Student: The target is a bacterial sulfurtransferase TusA family protein: MTTSIAADKVLDCTGLLCPIPVIKTSKAIKEIEVGQVLKMIATDPGAPADMEAWAKQTGNELLASEKENGTFVFFIRRTQ

The starting nanobody, numbered sequentially along its chain, is: QVQLQESGGGLVQAGGSLRLSCAASERTLNYYMIGWFRQAPGREREFLAQIFWGNGMTYYAESVKDRTTISRDNAKNTVYLEMNNLNADDTGIYFCAAFNVFFGFDEDDFEYWGQGTQVTVSS

Folding the sequences together gives this model.
């Protein structure tokens, strides 16, 4: 289901540790338009919790949070 | 909502060391980057070092990294800057600053600033 979500931008944060994936996500989300979707990929075990907190505090929508083959994949819609 | 207070400045002899403290009012700093800057009269403000509170990850300006240490004390909600082998070029006002990494990404995004503490290096 969630793997069918189309992304307008892909951000690869594999190999990076907290807080770098979150910082890069904050920058990347401003580079897409409201309503567009960012796909972010991470390997940091803390990424799911960080992205949940990030989405809650920033107001952006976390459409999907998945783990595939040792990586975490997030789909985020810019809301503001 | 983060208030920062620097302390530990003053007169220091050339060749000596400084240890500055930055006390933060916010009790939960999990997603905050805390940094130190300085400004000499007539010069632009200069980034020195930063630490991510959540895991202690540090980054240093290349010009000072060989003699500078940034660290934190979780119990005191305090970040420290230590700098050795001081010279006259180190004279200036030293500032502590912070930003939430959810809303910023580089040194231009430091949102909260202390009032600064003067360090004067004499020969």
């Amino acid at each position: 289901m969630t793997t069918s979500i189309a992304a307008d931008k892909v951000l690869d944060c594999t190999g990076l540790l907290c807080p770098i994936p979150v910082i890069k996500t904050s920058k990347a989300i401003k580079e897409i338009e409201v309503g567009q979707v960012l796909k972010m990929i991470a390997t940091d075990p803390g990424a799911p919790a960080d992205m949940e907190a990030w989405a809650k505090q920033t107001g952006n929508e976390l459409l999907a949070s998945e783990k595939e083959n040792g990586t975490f994949v997030f789909f985020i819609r810019r809301t503001q | 909502q983060v208030q920062l207070q620097e302390s530990g400045g003053g007169l220091v002899q050339a060749g000596g060391s400084l240890r500055l403290s930055c006390a933060a009012s916010e009790r939960t700093l999990n997603y905050y980057m805390i940094g130190w800057f300085r400004q000499a009269p007539g010069r632009e403000r200069e980034f020195l070092a930063q630490i991510f509170w959540g895991n202690g990850m540090t980054y240093y300006a290349e010009s000072v990294k060989d003699r500078t240490t940034i660290s934190r004390d979780n119990a005191k909600n305090t970040v420290y800057l230590e700098m050795n082998n001081l010279n006259a070029d180190d004279t200036g006002i030293y500032f502590c600053a912070a930003f939430n990494v959810f809303f910023g990404f580089d040194e231009d995004d430091f949102e909260y600033w202390g009032q600064g503490t003067q360090v004067t290096v004499s020969s």

Tutor: Every structure here, and every gain, loss or tie, is computed rather than measured.

Student: What do the binder mutations Asn55Trp and Phe105Asn do?

Tutor: Predicted binding is weaker, so the starting sequence remains the parent. In CDR2, Asn55 hydrogen-bonds to the backbone of target Cys18, whereas tryptophan only rests against that residue. In CDR3, Phe105 lies against target Lys27, while the smaller asparagine just grazes Lys27 and Lys30. Either loss could matter.

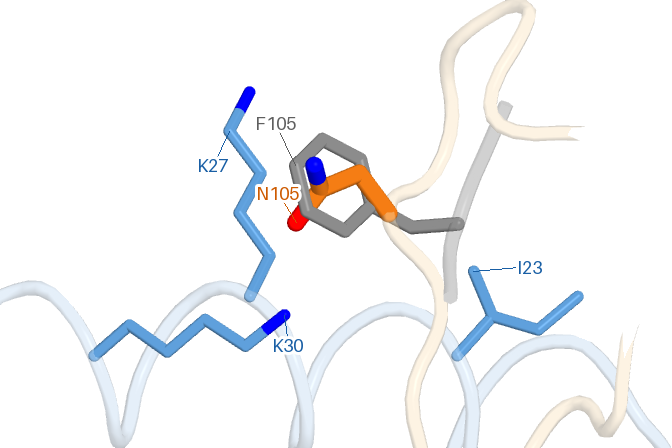
Phe105Asn is shown near Ile23, Lys27 and Lys30, with the old side chain gray, the new one orange and target residues blue. These views use one predicted model apiece and draw its polar contacts as dashes; some don't hold up in repeat predictions, and the text doesn't count them.

Student: And Thr28Asn with Phe105Tyr?

Tutor: The score is essentially unchanged, and the parent stays. Position 28, in CDR1, makes no lasting target contact either way. Tyrosine keeps an aromatic ring against target Lys27, though binder Val101 loses contact with target Pro19.

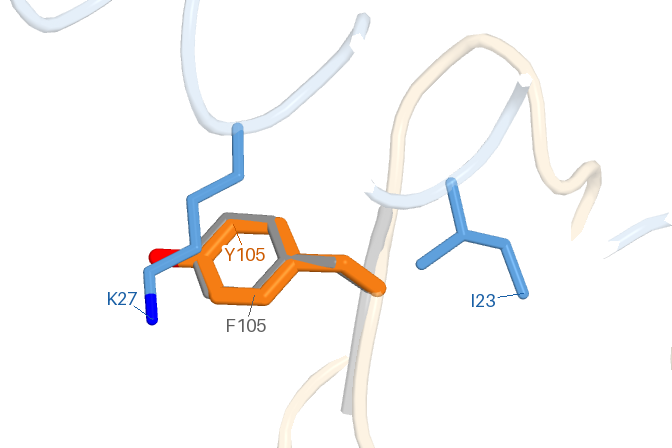
Phe105Tyr is shown with target Ile23 and Lys27.

Student: What about Val101Ile and Phe103Tyr, both in CDR3?

Tutor: This design is superior by the score and becomes the parent. Isoleucine keeps valine's contacts with target Pro19 and Ile23, reaches Val22, and adds a backbone hydrogen bond to Ser26. Phe103 rests against target Gln57 and Thr58; tyrosine keeps Thr58 and hydrogen-bonds to the Gln57 backbone. Fuller hydrophobic packing and the new bonds could each contribute.

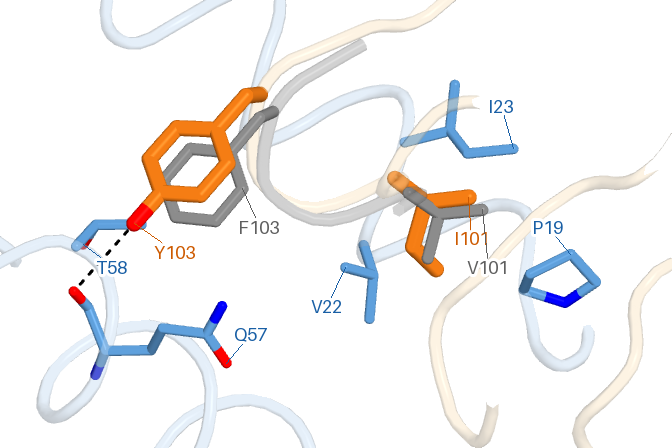
Val101Ile and Phe103Tyr appear with target Pro19, Val22, Ile23, Gln57 and Thr58.

Student: How does Phe102Tyr with Phe105Glu fare?

Tutor: The modelled interaction gets much weaker. Binder Phe102 nestles among target Val22, Ala53, Trp54 and Gln57; tyrosine trades Ala53 for Thr58. Glutamate gives up Phe105's packing against target Ile23 and Lys27, hardly reaching Lys27 or Lys30 despite their opposite charge. Binder Tyr31 also loses target Asp50 and Ala53. A new salt bridge from binder Asp106 to target Lys27 apparently cannot compensate.

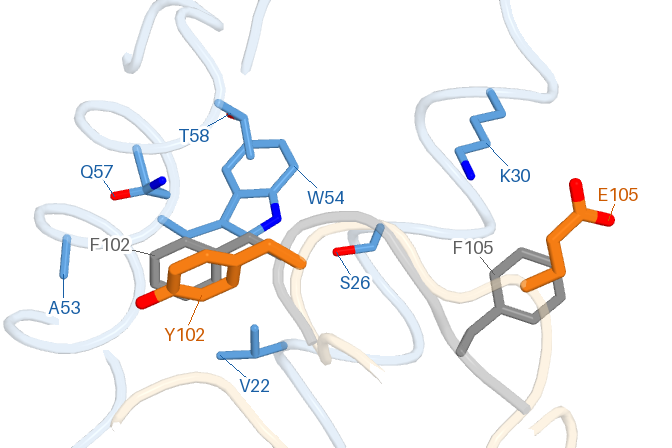
Phe102Tyr and Phe105Glu appear with target residues including Val22, Lys30, Ala53, Trp54 and Gln57.

Student: Suppose we combine Tyr59Trp with Phe105Tyr.

Tutor: That is predicted to boost binding, and both mutations carry forward. In CDR2, Tyr59 has no consistent target contact, but the larger tryptophan reaches target Pro19, and proline rings often pair well with aromatic faces. Tyr105 preserves the contacts with target Ile23 and Lys27. Trp59 is the likelier contributor, though it is not tested alone.

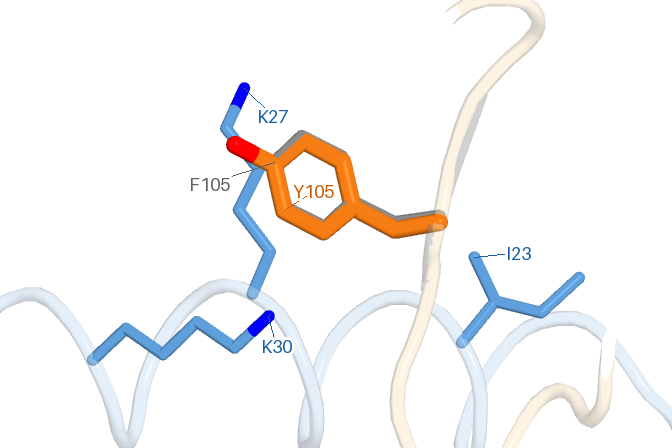
Phe105Tyr is drawn beside target Ile23, Lys27 and Lys30.

Student: What happens with Phe52Trp and Phe102Met?

Tutor: The design is far inferior by the score, with no reliable placement on the target. In the parent, CDR2's Phe52 covers target Cys18 and Pro19, while Phe102 sits between helices and hydrogen-bonds through its backbone to target Ser26. Tryptophan may be too bulky or methionine too flexible, but the prediction cannot say.

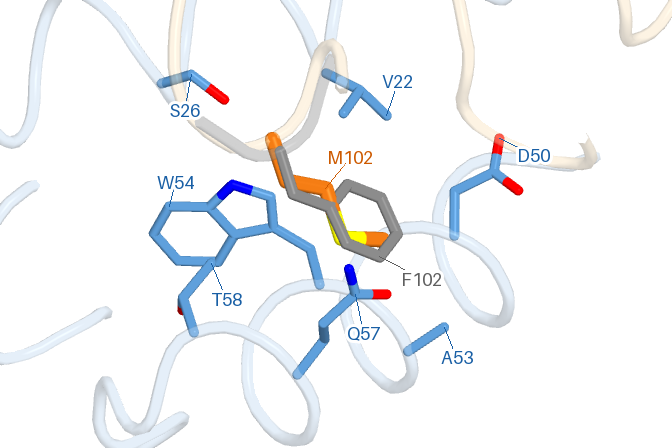
Phe102Met is shown with target residues including Val22, Ser26, Ala53, Trp54 and Gln57.

Student: And Ile101Leu alone?

Tutor: Predicted binding is much weaker. The contacts do not explain it: leucine keeps target Val22, Ile23 and the backbone bond to Ser26, and even adds Pro19. Isoleucine and valine both branch next to the backbone, unlike leucine, so that shape may help support the loop.

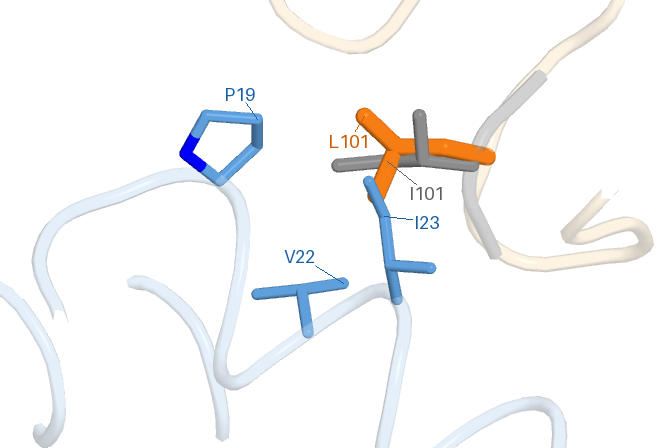
Ile101Leu appears with target Pro19, Val22 and Ile23.

Student: What comes of Asn55Ala with Phe102Tyr?

Tutor: The pair is expected to hurt badly, and the binding arrangement becomes uncertain. Alanine lacks the amide that Asn55 can offer the backbone of target Cys18. Tyrosine brings a hydroxyl into Phe102's largely hydrophobic site, where burying it could be costly. Neither explanation is isolated.

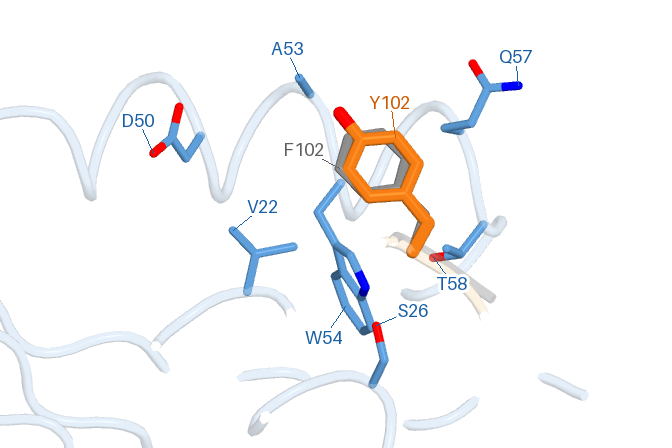
Phe102Tyr is drawn among target residues including Val22, Ala53, Trp54 and Gln57.

Student: How about Phe110Tyr?

Tutor: The modelled interaction is about as strong as before, so the parent is kept. Neither ring at this CDR3 position stays in contact with the target. Elsewhere, binder Phe102 gains a backbone hydrogen bond to target Trp54, while binder Tyr31 loses target Ala53.

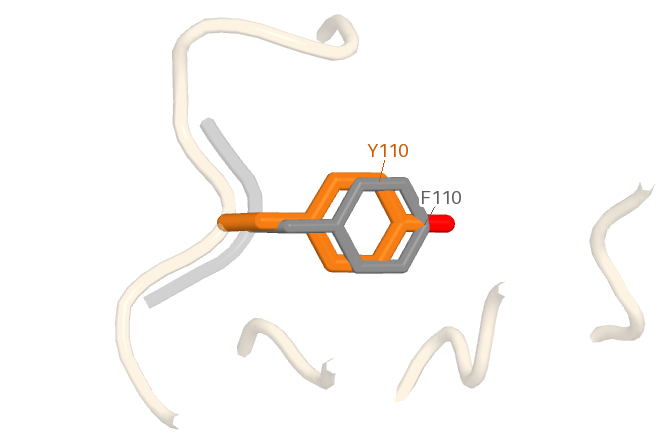
Phe110Tyr is shown, with no target residue near enough to draw.

Student: What if we make Tyr31Leu and Phe52Leu?

Tutor: They are predicted to diminish binding sharply, leaving no trustworthy docked position. In CDR1, Tyr31 hydrogen-bonds to target Asp50 and lies against Asp50 and Ala53. Leucine has no hydroxyl for such a bond, and at position 52 it offers target Cys18 and Pro19 no flat ring. Hydrophobicity alone seems insufficient at one or both positions.

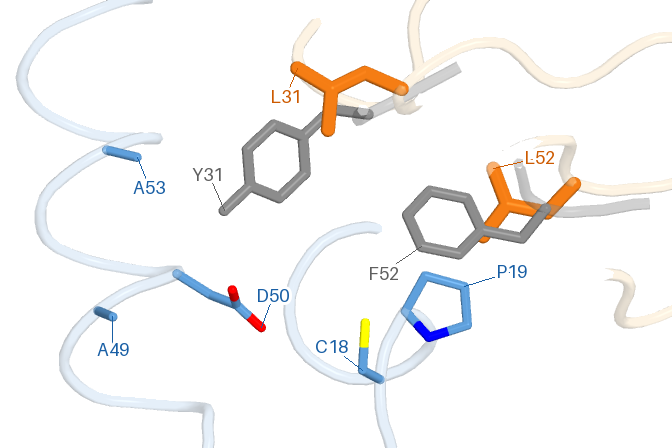
Tyr31Leu and Phe52Leu appear with target Cys18, Pro19, Ala49, Asp50 and Ala53.

Student: And Trp59Tyr with Ile101Val?

Tutor: These reversions are inferior by the score. Tyr59 no longer reaches target Pro19, and binder Met57 loses it too. Val101 keeps target Ile23 and the backbone bond to Ser26 but loses Val22. The larger side chains seem to cover this hydrophobic patch better, though their separate contributions are unknown.

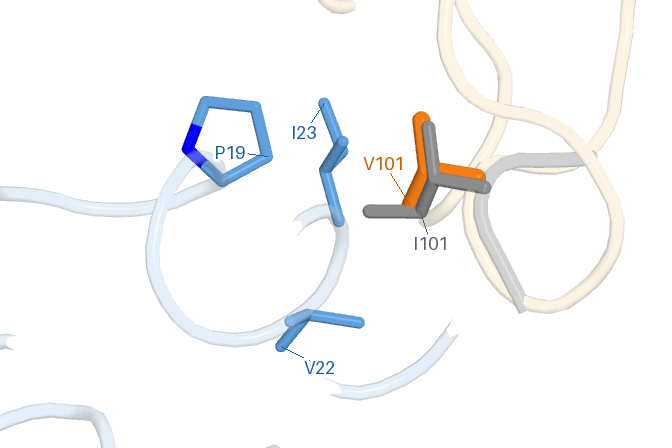
Ile101Val is drawn with target Pro19, Val22 and Ile23.

Student: What do Phe102Met and Phe103's successor, Tyr103, changed by Tyr103Gly, do together?

Tutor: Predicted binding becomes far weaker. Methionine keeps phenylalanine's packing partners and adds target Asp50, but the backbone bonds from binder positions 101 and 102 to target Ser26 disappear. Tyr103 hydrogen-bonds to target Lys30 through its own backbone, bonds to the Gln57 backbone, and lies against Gln57 and Thr58; glycine only brushes Gln57. Removing both rings may loosen the loop.

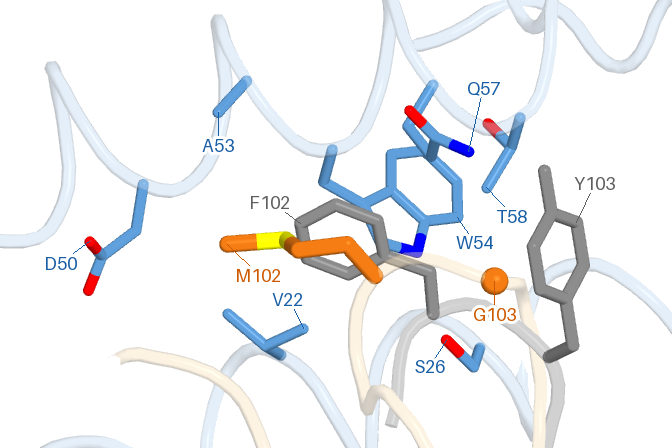
Phe102Met and Tyr103Gly appear with target residues including Ser26, Asp50, Trp54, Gln57 and Thr58.

Student: What does Tyr105His do by itself?

Tutor: It is expected to hurt considerably. Tyrosine lies against target Ile23 and Lys27, whereas histidine scarcely meets Lys27, and binder Met57 also loses target Pro19. A smaller, more polar ring probably covers isoleucine and lysine's hydrocarbon stem poorly.

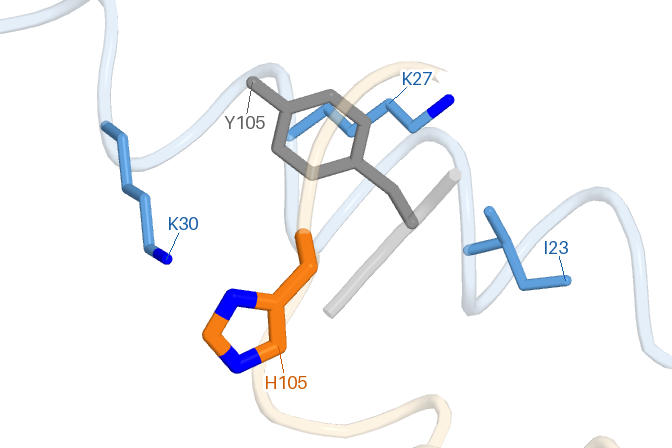
Tyr105His is shown beside target Ile23, Lys27 and Lys30.

Student: And Tyr31Arg with Tyr105Trp?

Tutor: The modelled interaction weakens greatly. Arginine could in principle pair with target Asp50, yet it loses tyrosine's hydrogen bond there and only skims Ala53 and Gln57. Tryptophan keeps target Lys27 but loses Ile23, and binder Met57 loses target Pro19. Fit may matter more than charge or bulk, though either mutation could be responsible.

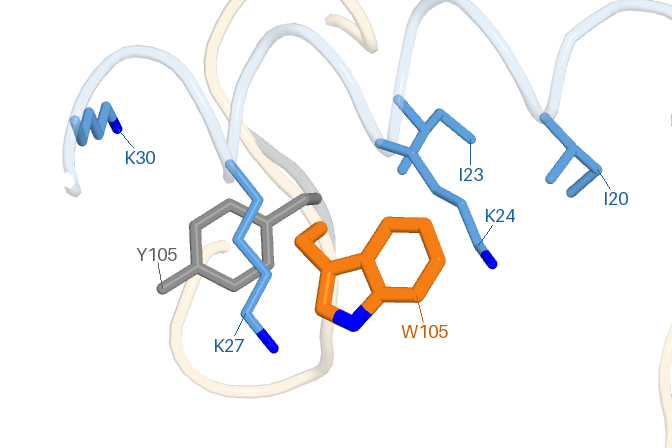
Tyr105Trp appears with target Ile20, Ile23, Lys24, Lys27 and Lys30.

Student: How do Phe102Leu and Tyr103Val compare with the parent?

Tutor: They are far inferior by the score. Leucine keeps target Ala53, Trp54 and Gln57 but loses Val22, and the backbone bonds from binder positions 101 and 102 to target Ser26 vanish. Valine makes only glancing contact with target Gln57, while binder Met57 shifts from target Pro19 to Leu17. The shorter side chains may fail to span the helices.

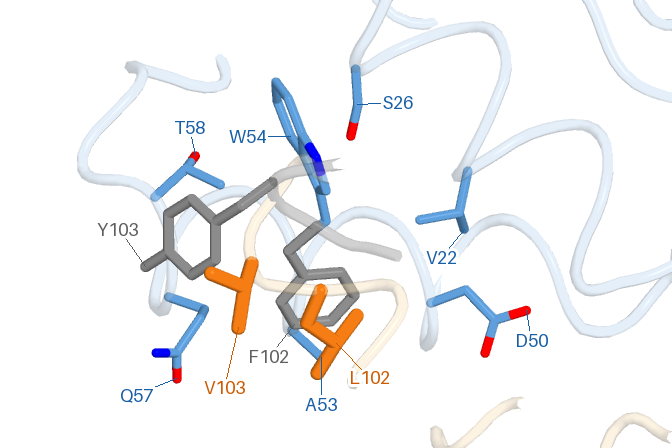
Phe102Leu and Tyr103Val are drawn with target residues including Val22, Ser26, Trp54, Gln57 and Thr58.

Student: What about Ile101Ser with Phe102Gln?

Tutor: That is predicted to diminish binding severely, and no dependable complex emerges. The parent's hydrophobic side chains cover target Val22, Ile23, Ala53 and Trp54. Polar replacements would probably bury that surface less well and pay more to shed their water.

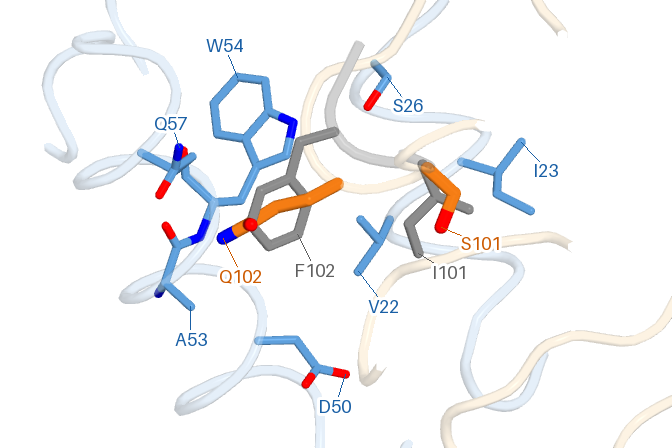
Phe102Gln and Ile101Ser, laid onto the parent's pose, appear with target residues including Val22, Ile23, Ser26 and Trp54.

Student: And Tyr103Val alone?

Tutor: Predicted binding is much weaker. Valine loses the hydrogen bonds to target Lys30 and Gln57 and the packing against Gln57 and Thr58, leaving a faint contact with Ser26. The aromatic ring's reach seems important here. This mutation suffices for a large drop, so its pairing with Phe102Leu tells us little about leucine.

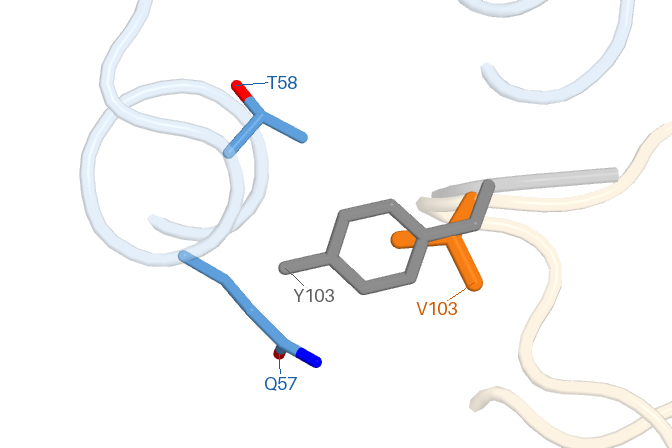
Tyr103Val is shown with target Gln57 and Thr58.

Student: What does Phe99Tyr do?

Tutor: The modelled interaction gets stronger, and this becomes the parent. Neither residue at this CDR3 position holds a target contact. Binder Phe102 gains a backbone hydrogen bond to target Trp54, while binder Tyr103 stops packing against target Gln57. That bond also appears in the neutral Phe110Tyr design, so the contacts leave the gain unexplained; an indirect effect on loop shape is possible.

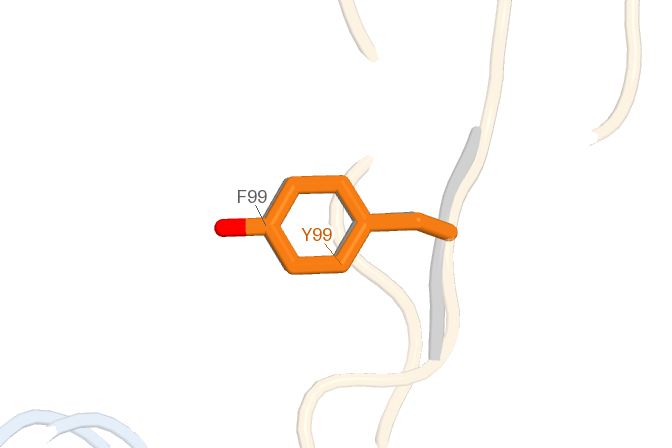
Phe99Tyr is shown, with no target residue within drawing range.

Student: Which design is best overall?

Tutor: That one, carrying Tyr59Trp, Phe99Tyr, Val101Ile, Phe103Tyr and Phe105Tyr. It is far superior to the start by the score, and its interface is predicted with confidence.

Its sequence is: QVQLQESGGGLVQAGGSLRLSCAASERTLNYYMIGWFRQAPGREREFLAQIFWGNGMTWYAESVKDRTTISRDNAKNTVYLEMNNLNADDTGIYFCAAYNIFYGYDEDDFEYWGQGTQVTVSS

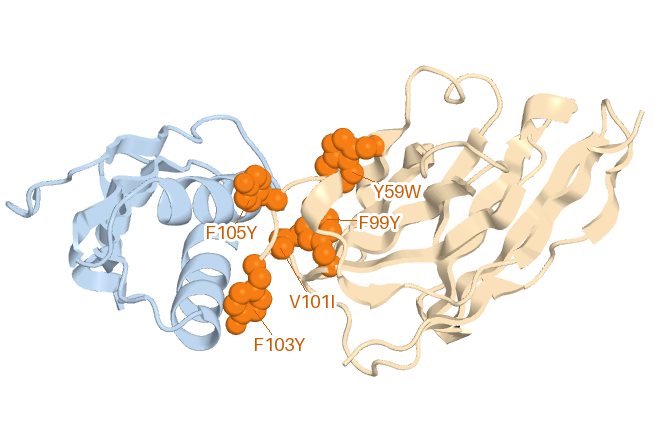
The whole final complex has the target in pale blue, the binder in pale orange and side chains that differ from the start as orange spheres.

Student: So what does this target want from a binder?

Tutor: The predictions favor a largely aromatic CDR3 laid across the target's helices. That means Ile101 against target Val22 and Ile23, Phe102 among Val22, Ala53, Trp54 and Gln57, and backbone bonds from both to Ser26. Binder Tyr103 supplies packing and hydrogen bonding around target Gln57 and Thr58, while tyrosine or phenylalanine at 105 covers target Ile23 and Lys27.

Around that core, they favor binder Tyr31 bonding to target Asp50, binder Asn55 bonding to the backbone of target Cys18, and binder Phe52, Met57 and Trp59 gathered at target Pro19. Binder Tyr99 appears to help indirectly.

The clearest things to avoid are leucine at 101, valine at 103 and histidine at 105, each expected to hurt greatly on its own. Every design replacing Tyr31, Phe52, Asn55 or Phe102 is also inferior by the score, though always with another mutation present. Shape-matched packing appears more useful here than adding a charge to complement a nearby target residue.